# Side-chain changes in a minibinder against a Nocardiaceae thioesterase domain-containing protein

The target was a thioesterase domain-containing protein from Nocardiaceae.

Target sequence: MGQSERVLMSLRALRQMAPWRAGRGPVRADTTVTWFRVAPSDLDVLLHMNNGRYLSILDAGRVDMFVRGGLWTALRREGWHPVVAAQSITYIASLTFWTRFSVTTRLLGFDTKNAYLEQTFDAGGRICASAVVALRILDGEGRSVPSARVRDLFDPAAVPALVDDRDIPLGRRTQHDVVTTFDGP

Starting binder sequence: MNLKDFERLDIPLVSYSRDPDGDPYSLIVYLGKDPNGDLYIVIIIIYPDDDDGDYFVVFIKLQ

Folding the sequences together gives this model.
């Protein structure tokens, strides 16, 4: 944990950061490639991925898409937060790396309640996992925000498609709640 | 939630991106455990250009 104190020292603006940053323009959710590597350290290590690690990287890829497209800031202005309503992940190969790997995140569209995303892991030209994710947007009281309200945040030239959930290859999964919080002091 | 209260459980991964205004940021992700023993995915977004390096944190609870 040698790096955590430097991160905490950089965190002092957390309680004041919400409206000052990115997302002032119209929202987009373009297909996003997120490149990951081991954070700087004095160790050159190979990671052996477990299932929890795949989930964390998928979440980070979705957050990256939302920040790049301004959706994250827009949701926070509304007091809304995303949760995973369902997901299906297929593990194809162990992700072993000592340099870099990528996650591609693509918004498939919305039905009346959910946004649907497709995500794939790639390392060295090898697909290591794939996933389909249903996200639901909740308001500050935990109620589902209709997708029409969420789609209203988007740039009119880039409004995500409406899809039928029967066309989404999600498969049967246990619903999981995801609580997203910004830590104040 | 306070980031300092979390125990980091794995080696952090980092990504570099740009927001819609073109401002660069770093995204850091790791698995953390809060004082109650609950597991979270911790995602930190850091903007290096600002005074003192403004950031925000996303906590995602695992089931």

All structures and effects on binding described here came from computational prediction, not from laboratory measurement.

## Met1Asn/Tyr47Asp

Two binder loop residues were changed: Met1 had no steady target contact, and Tyr47 lay against target Arg21. In a word, the predicted binding was worse, and the starting design remained the baseline. Asn1 found no partner, and Asp47 only grazed target Met9. Losing the aromatic surface against Arg21 was the likelier cause, although the changes were not tested separately.

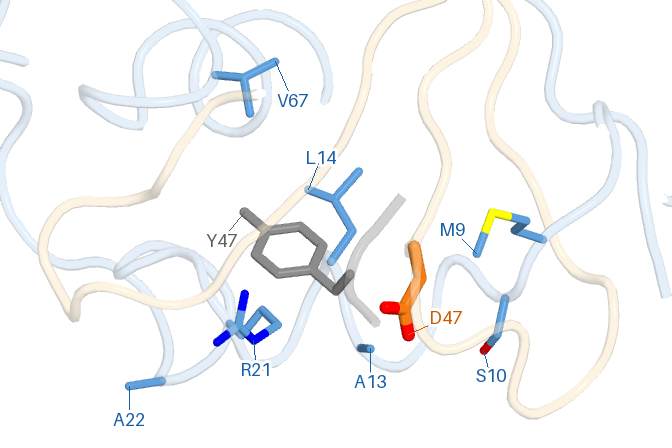
Tyr47Asp near target Met9 and Arg21, with the old side chain in gray, the new one in orange and target residues in blue. Each close-up shows one of several predicted models, with close polar atoms joined by dashes; the text goes by what most predictions agree on, which may be fewer bonds.

## Glu7Asp

Binder Glu7, a loop residue without a lasting target contact, was shortened by one methylene group. The variant was predicted to leave the binder about as able to bind the target, and was not kept. The pose shifted, but Asp7 also stayed free of the target, consistent with a conservative change outside the interface.

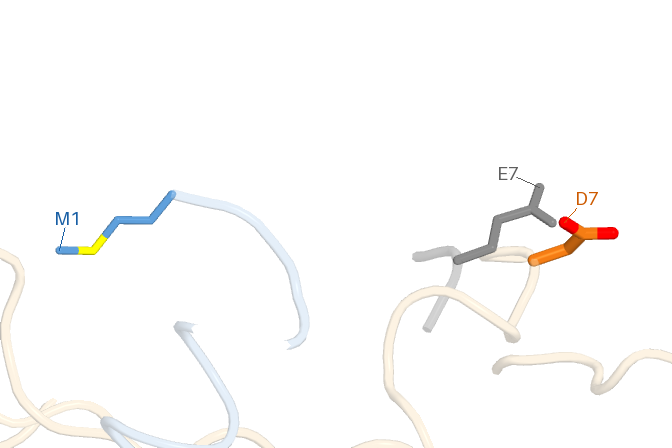
Glu7Asp, shown with target Met1.

## Ile41Thr

Ile41, in the binder's third strand, rested against target Ser56 and Asp59. Ile41Thr was evaluated for its effect on binding, and the prediction was favorable, making it the new baseline. Thr41 kept both contacts and added a hydrogen bond to Asp59. A small hydroxyl-bearing side chain probably suited this polar patch of helix better than a hydrocarbon, which cannot hydrogen-bond to a carboxylate.

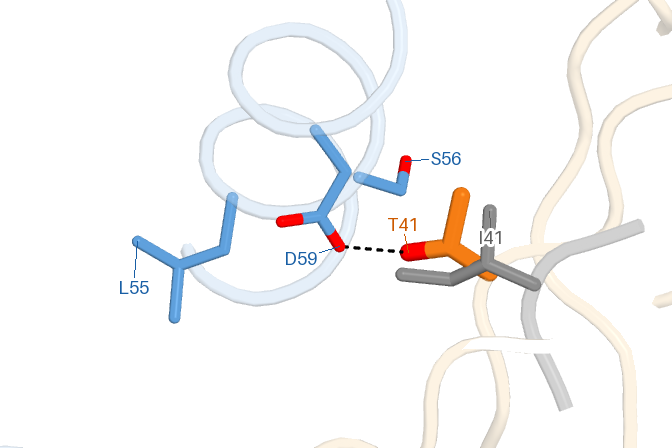
Ile41Thr beside target Leu55, Ser56 and Asp59.

## Met1Leu

In the new baseline, the binder's N-terminal Met1 touched target Val179. The Met1Leu variant was expected to bind about as well as the baseline, and was not adopted. Leu1 made no persistent contact, suggesting that the interaction with Val179 contributed little.

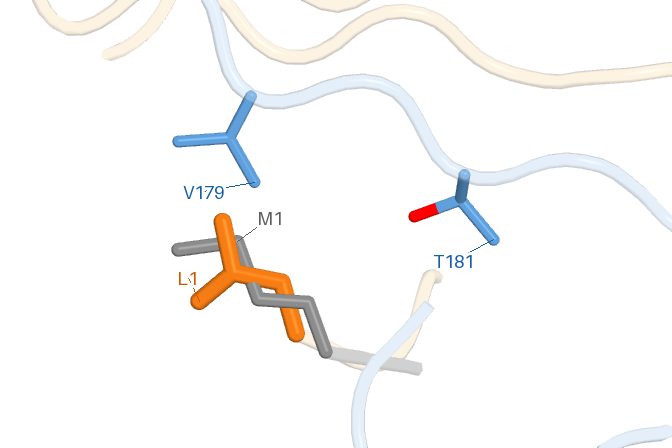
Met1Leu with target Val179 and Thr181.

## Val14Ala/Tyr25Trp

Binder Val14, in the first strand, shared a backbone hydrogen bond with target Arg37 and packed against Arg37 and Ala39. Binder Tyr25, in the second strand, hydrogen-bonded to target Asp64 and touched Val67. Put briefly, modelled binding was worse, and the baseline stood. Ala14 kept the backbone bond but lost the packing, while Trp25 lay against Asp64 and Val67 without a hydrogen bond. Either the reduced packing at position 14 or the bulkier ring at position 25 could have been responsible.

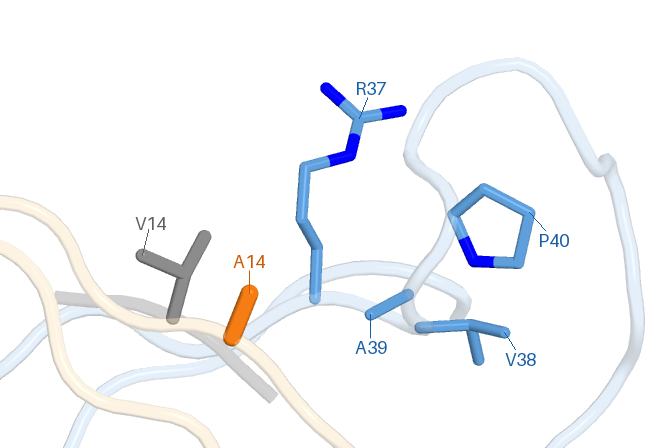
Val14Ala alongside target Arg37, Val38 and Ala39.

## Leu13Ala/Tyr25Arg

Leu13, in the binder's first strand, nestled among target Phe36, Arg37, Val38, Arg53, Ile57 and Phe101, while binder Tyr25 engaged target Asp64 and Val67. The variant was predicted to leave the binder far less able to bind, and was discarded. Ala13 reached only Phe36, and Arg25 only Val67. The pose moved, and binder Ser15 and Ser17 each lost a hydrogen bond, although binder Tyr16 gained one. Vacating a largely hydrophobic pocket was a plausible cause, but the new charge at position 25 may also have contributed.

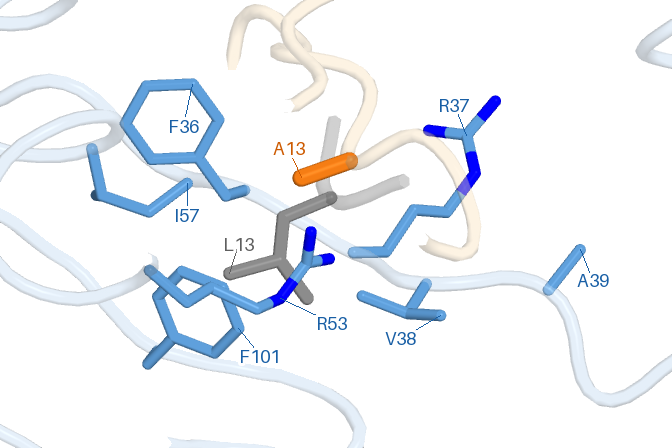
Leu13Ala among target Phe36, Val38, Arg53, Ile57 and Phe101.

## Met1Leu/Thr41Ile

This variant replaced binder Met1, which touched target Val179, and binder Thr41, which hydrogen-bonded to target Asp59. Its computed effect on binding was strongly unfavorable, so the baseline was retained. Leu1 had no steady contact, and Ile41 met target Ser56 and Asp59 without the hydrogen bond, in a shifted pose. Because Met1Leu alone had been neutral, the reversion at position 41 was the probable cause. The contacts did not explain why this loss exceeded the earlier gain.

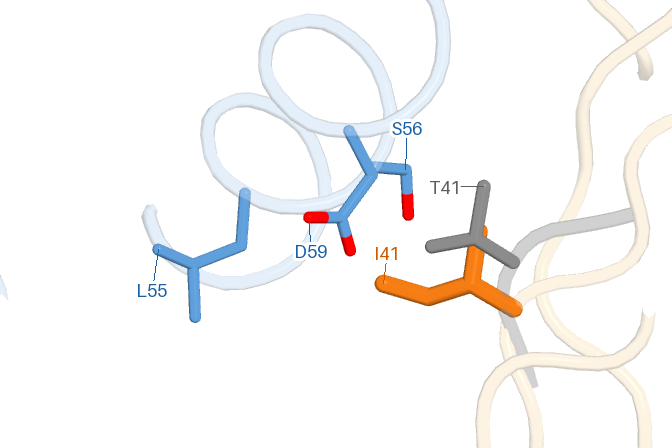
Thr41Ile beside target Leu55, Ser56 and Asp59.

## Thr41Gln/Phe56Val

Binder Thr41, the partner of target Ser56 and Asp59, was changed together with Phe56, in the binder's fourth strand, which touched target Met17 and Phe182. The variant was expected to bind far less tightly than the baseline, and was dropped. It could not be placed reliably on the target, so no new contacts could be assigned. Glutamine may have been too long for the site beside Asp59, but its effect could not be separated from that of Val56.

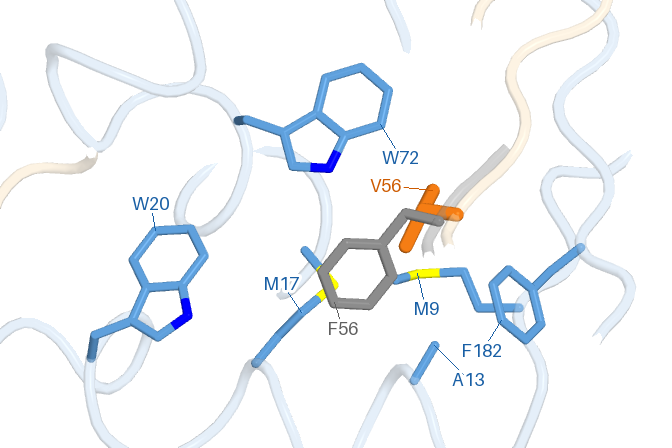
Phe56Val with target Met17, Trp20, Trp72 and Phe182.

## Val14Ile/Tyr55Asn

Binder Val14 lay against target Arg37 and Ala39, and Tyr55, in the binder's fourth strand, against target Gly184 and Pro185. In a word, the prediction was neutral, and neither change was carried forward. Ile14 preserved the backbone bond to Arg37 and the packing against Ala39, while Asn55 merely brushed target Gln16. Position 14 appeared to accept another β-branched residue, and the tyrosine's contacts with the target's C-terminus seemed dispensable.

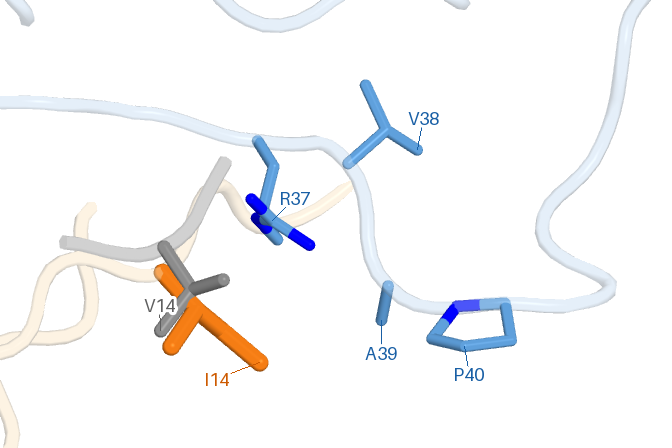
Val14Ile alongside target Arg37, Val38 and Ala39.

## Ile46Asp/Phe56Asp

Ile46, in the binder's third strand, had no regular target partner, whereas binder Phe56 contacted target Met17 and Phe182. The variant was predicted to leave the binder better able to bind, and became the baseline. Asp46 remained out of contact, and Asp56 only skimmed target Met17 and Arg76. The pose shifted, bringing binder Leu31 and Leu62 onto target Gly52 and binder Val29 onto target Ser56. The gain may have reflected this reseating or an attraction to Arg76, but could not be assigned to either change alone.

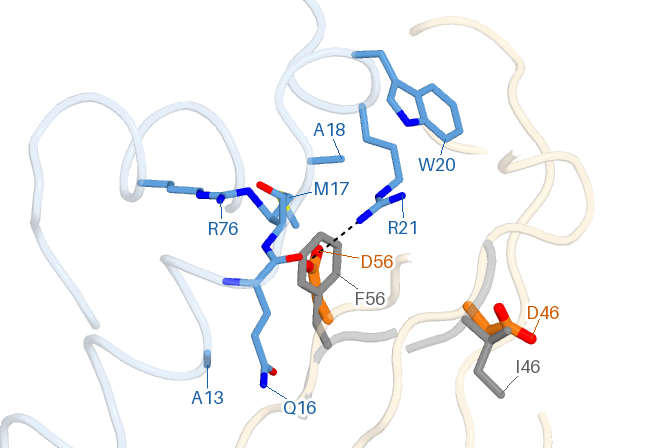
Phe56Asp and Ile46Asp with target Met17, Trp20, Arg21 and Arg76.

## Pro20Ala/Asp54Asn

Both changes fell in binder loops, where Pro20 sat against target Arg68, Gly69 and Gly70, and Asp54 made glancing contact with target Gln16, Ala18 and Arg21. On evaluation, the computed effect on binding was favorable, and both changes entered the baseline. In an altered pose, Ala20 formed a backbone hydrogen bond with target Val67, while Asn54 had no steady contact. Unlike proline, alanine has an amide hydrogen and a less constrained backbone, which may have allowed the new bond. A contribution from removing the charge at position 54 was not excluded.

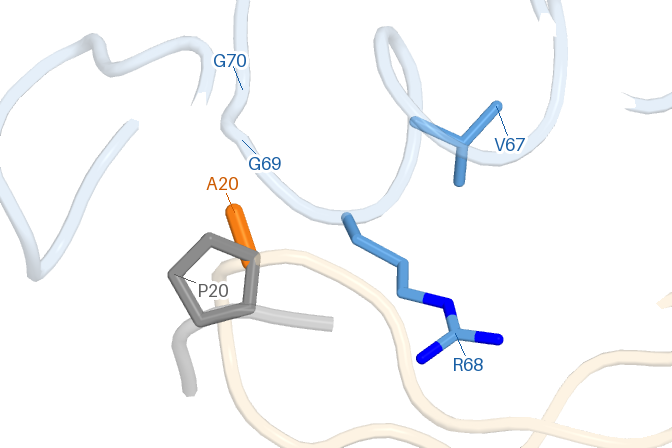
Pro20Ala next to target Val67, Arg68, Gly69 and Gly70.

## Asp56Glu/Ile60Phe

In the binder's fourth strand, Asp56 now lightly touched target Ser10, Leu11 and Leu14, and Ile60 leaned on target Asp59. The variant was expected to bind more tightly than the baseline, and replaced it. The pose adjusted, with Glu56 packing against and hydrogen-bonding to target Trp72 and forming a salt bridge with target Arg76. Phe60 covered target Asp59, Val63 and Pro82. The longer acid and the broader ring both plausibly helped, although neither was tested alone.

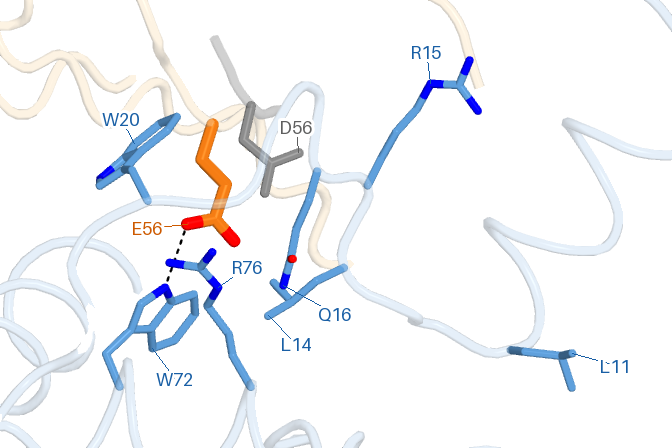
Asp56Glu with target Leu11, Leu14, Trp72 and Arg76.

## Ile43Lys/Asn54Asp

Ile43, in the binder's third strand, packed against target Asp59, Ala60 and Val63, and binder Asn54 had come to rest on target Trp20. In short, predicted binding was worse, and the variant was set aside. Lys43 formed a salt bridge with target Asp59, and Asp54 another with target Arg21. However, the pose shifted, binder positions 27 and 43 both lost contact with Val63, and binder Thr41 no longer packed against Asp59. The new ion pairs apparently did not compensate for the lost packing, though either change could have contributed.

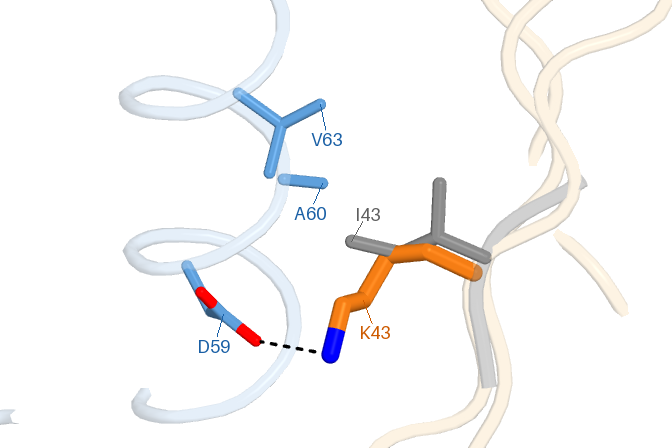
Ile43Lys facing target Asp59, Ala60 and Val63.

## Tyr25Phe

This change removed the hydroxyl from binder Tyr25, a residue that hydrogen-bonded to target Asp64 and touched Val67. The variant was modelled as about equally able to bind, and tyrosine was kept. In a shifted pose, Phe25 lay against target Val67 and Arg68. The hydrogen bond thus seemed dispensable or replaceable by packing, so its loss alone was unlikely to explain the earlier Trp25 and Arg25 results.

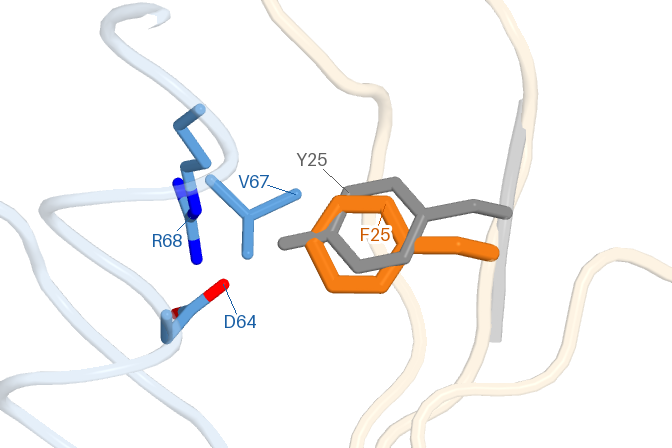
Tyr25Phe with target Asp64, Val67 and Arg68.

## Ala20Ile

Binder loop residue Ala20 made backbone hydrogen bonds with target Val67 and Arg68. Ala20Ile was assessed for its effect on binding, and the prediction was neutral, leaving the baseline unchanged. As the pose moved, Ile20 kept the bond to Arg68, lost that to Val67 and gained packing against target Gly69 and Gly70. These effects may have roughly cancelled.

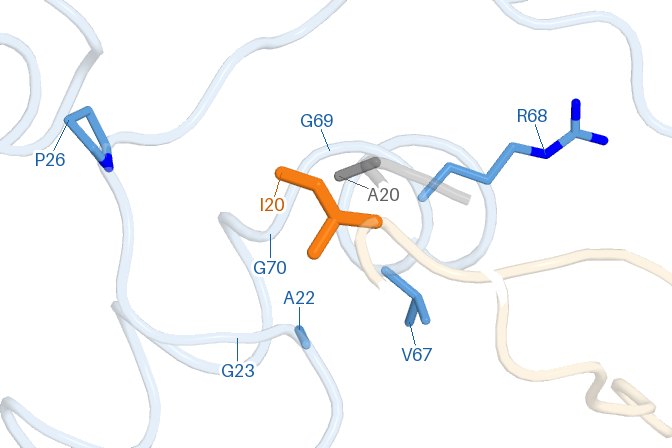
Ala20Ile next to target Val67, Arg68, Gly69 and Gly70.

## Pro20Ala/Ile41Thr/Ile46Asp/Asp54Asn/Phe56Glu/Ile60Phe

The best design overall was the baseline established by Asp56Glu/Ile60Phe, which carried these six changes from the start. It was predicted to bind far better than the starting design, and its interface was modelled with confidence.

Final binder sequence: MNLKDFERLDIPLVSYSRDADGDPYSLIVYLGKDPNGDLYTVIIIDYPDDDDGNYEVVFFKLQ

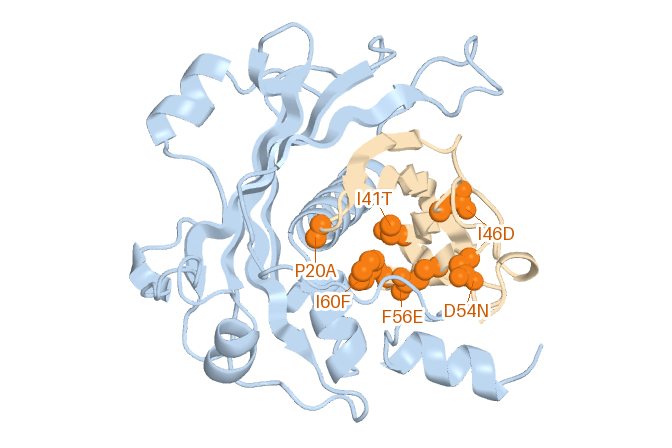
The final complex, with the target in pale blue, the binder in pale orange and side chains that differ from the start as orange spheres.

## What the predictions favored

In the binder's first strand, the predictions favored a substantial hydrophobic residue, Leu13, in the pocket around target Phe36, Ile57 and Phe101, followed by valine or isoleucine pairing its backbone with target Arg37. Over the target helix, they favored nonpolar binder residues at positions 27, 29 and 43 covering target Ala60 and Val63, and a small hydrogen-bond donor, Thr41, beside target Asp59. Tyrosine or phenylalanine served at binder position 25, and alanine or isoleucine allowed backbone bonding at position 20. In the fourth strand, binder Glu56 facing target Trp72 and Arg76 was favored jointly with binder Phe60 over target Val63 and Pro82.

The clearest residue to avoid was isoleucine at binder position 41. Alanine at 13 or 14, tryptophan or arginine at 25, glutamine at 41, lysine at 43, aspartate at 47 and valine at 56 also accompanied weaker predicted binding, although each was seen only alongside a second change.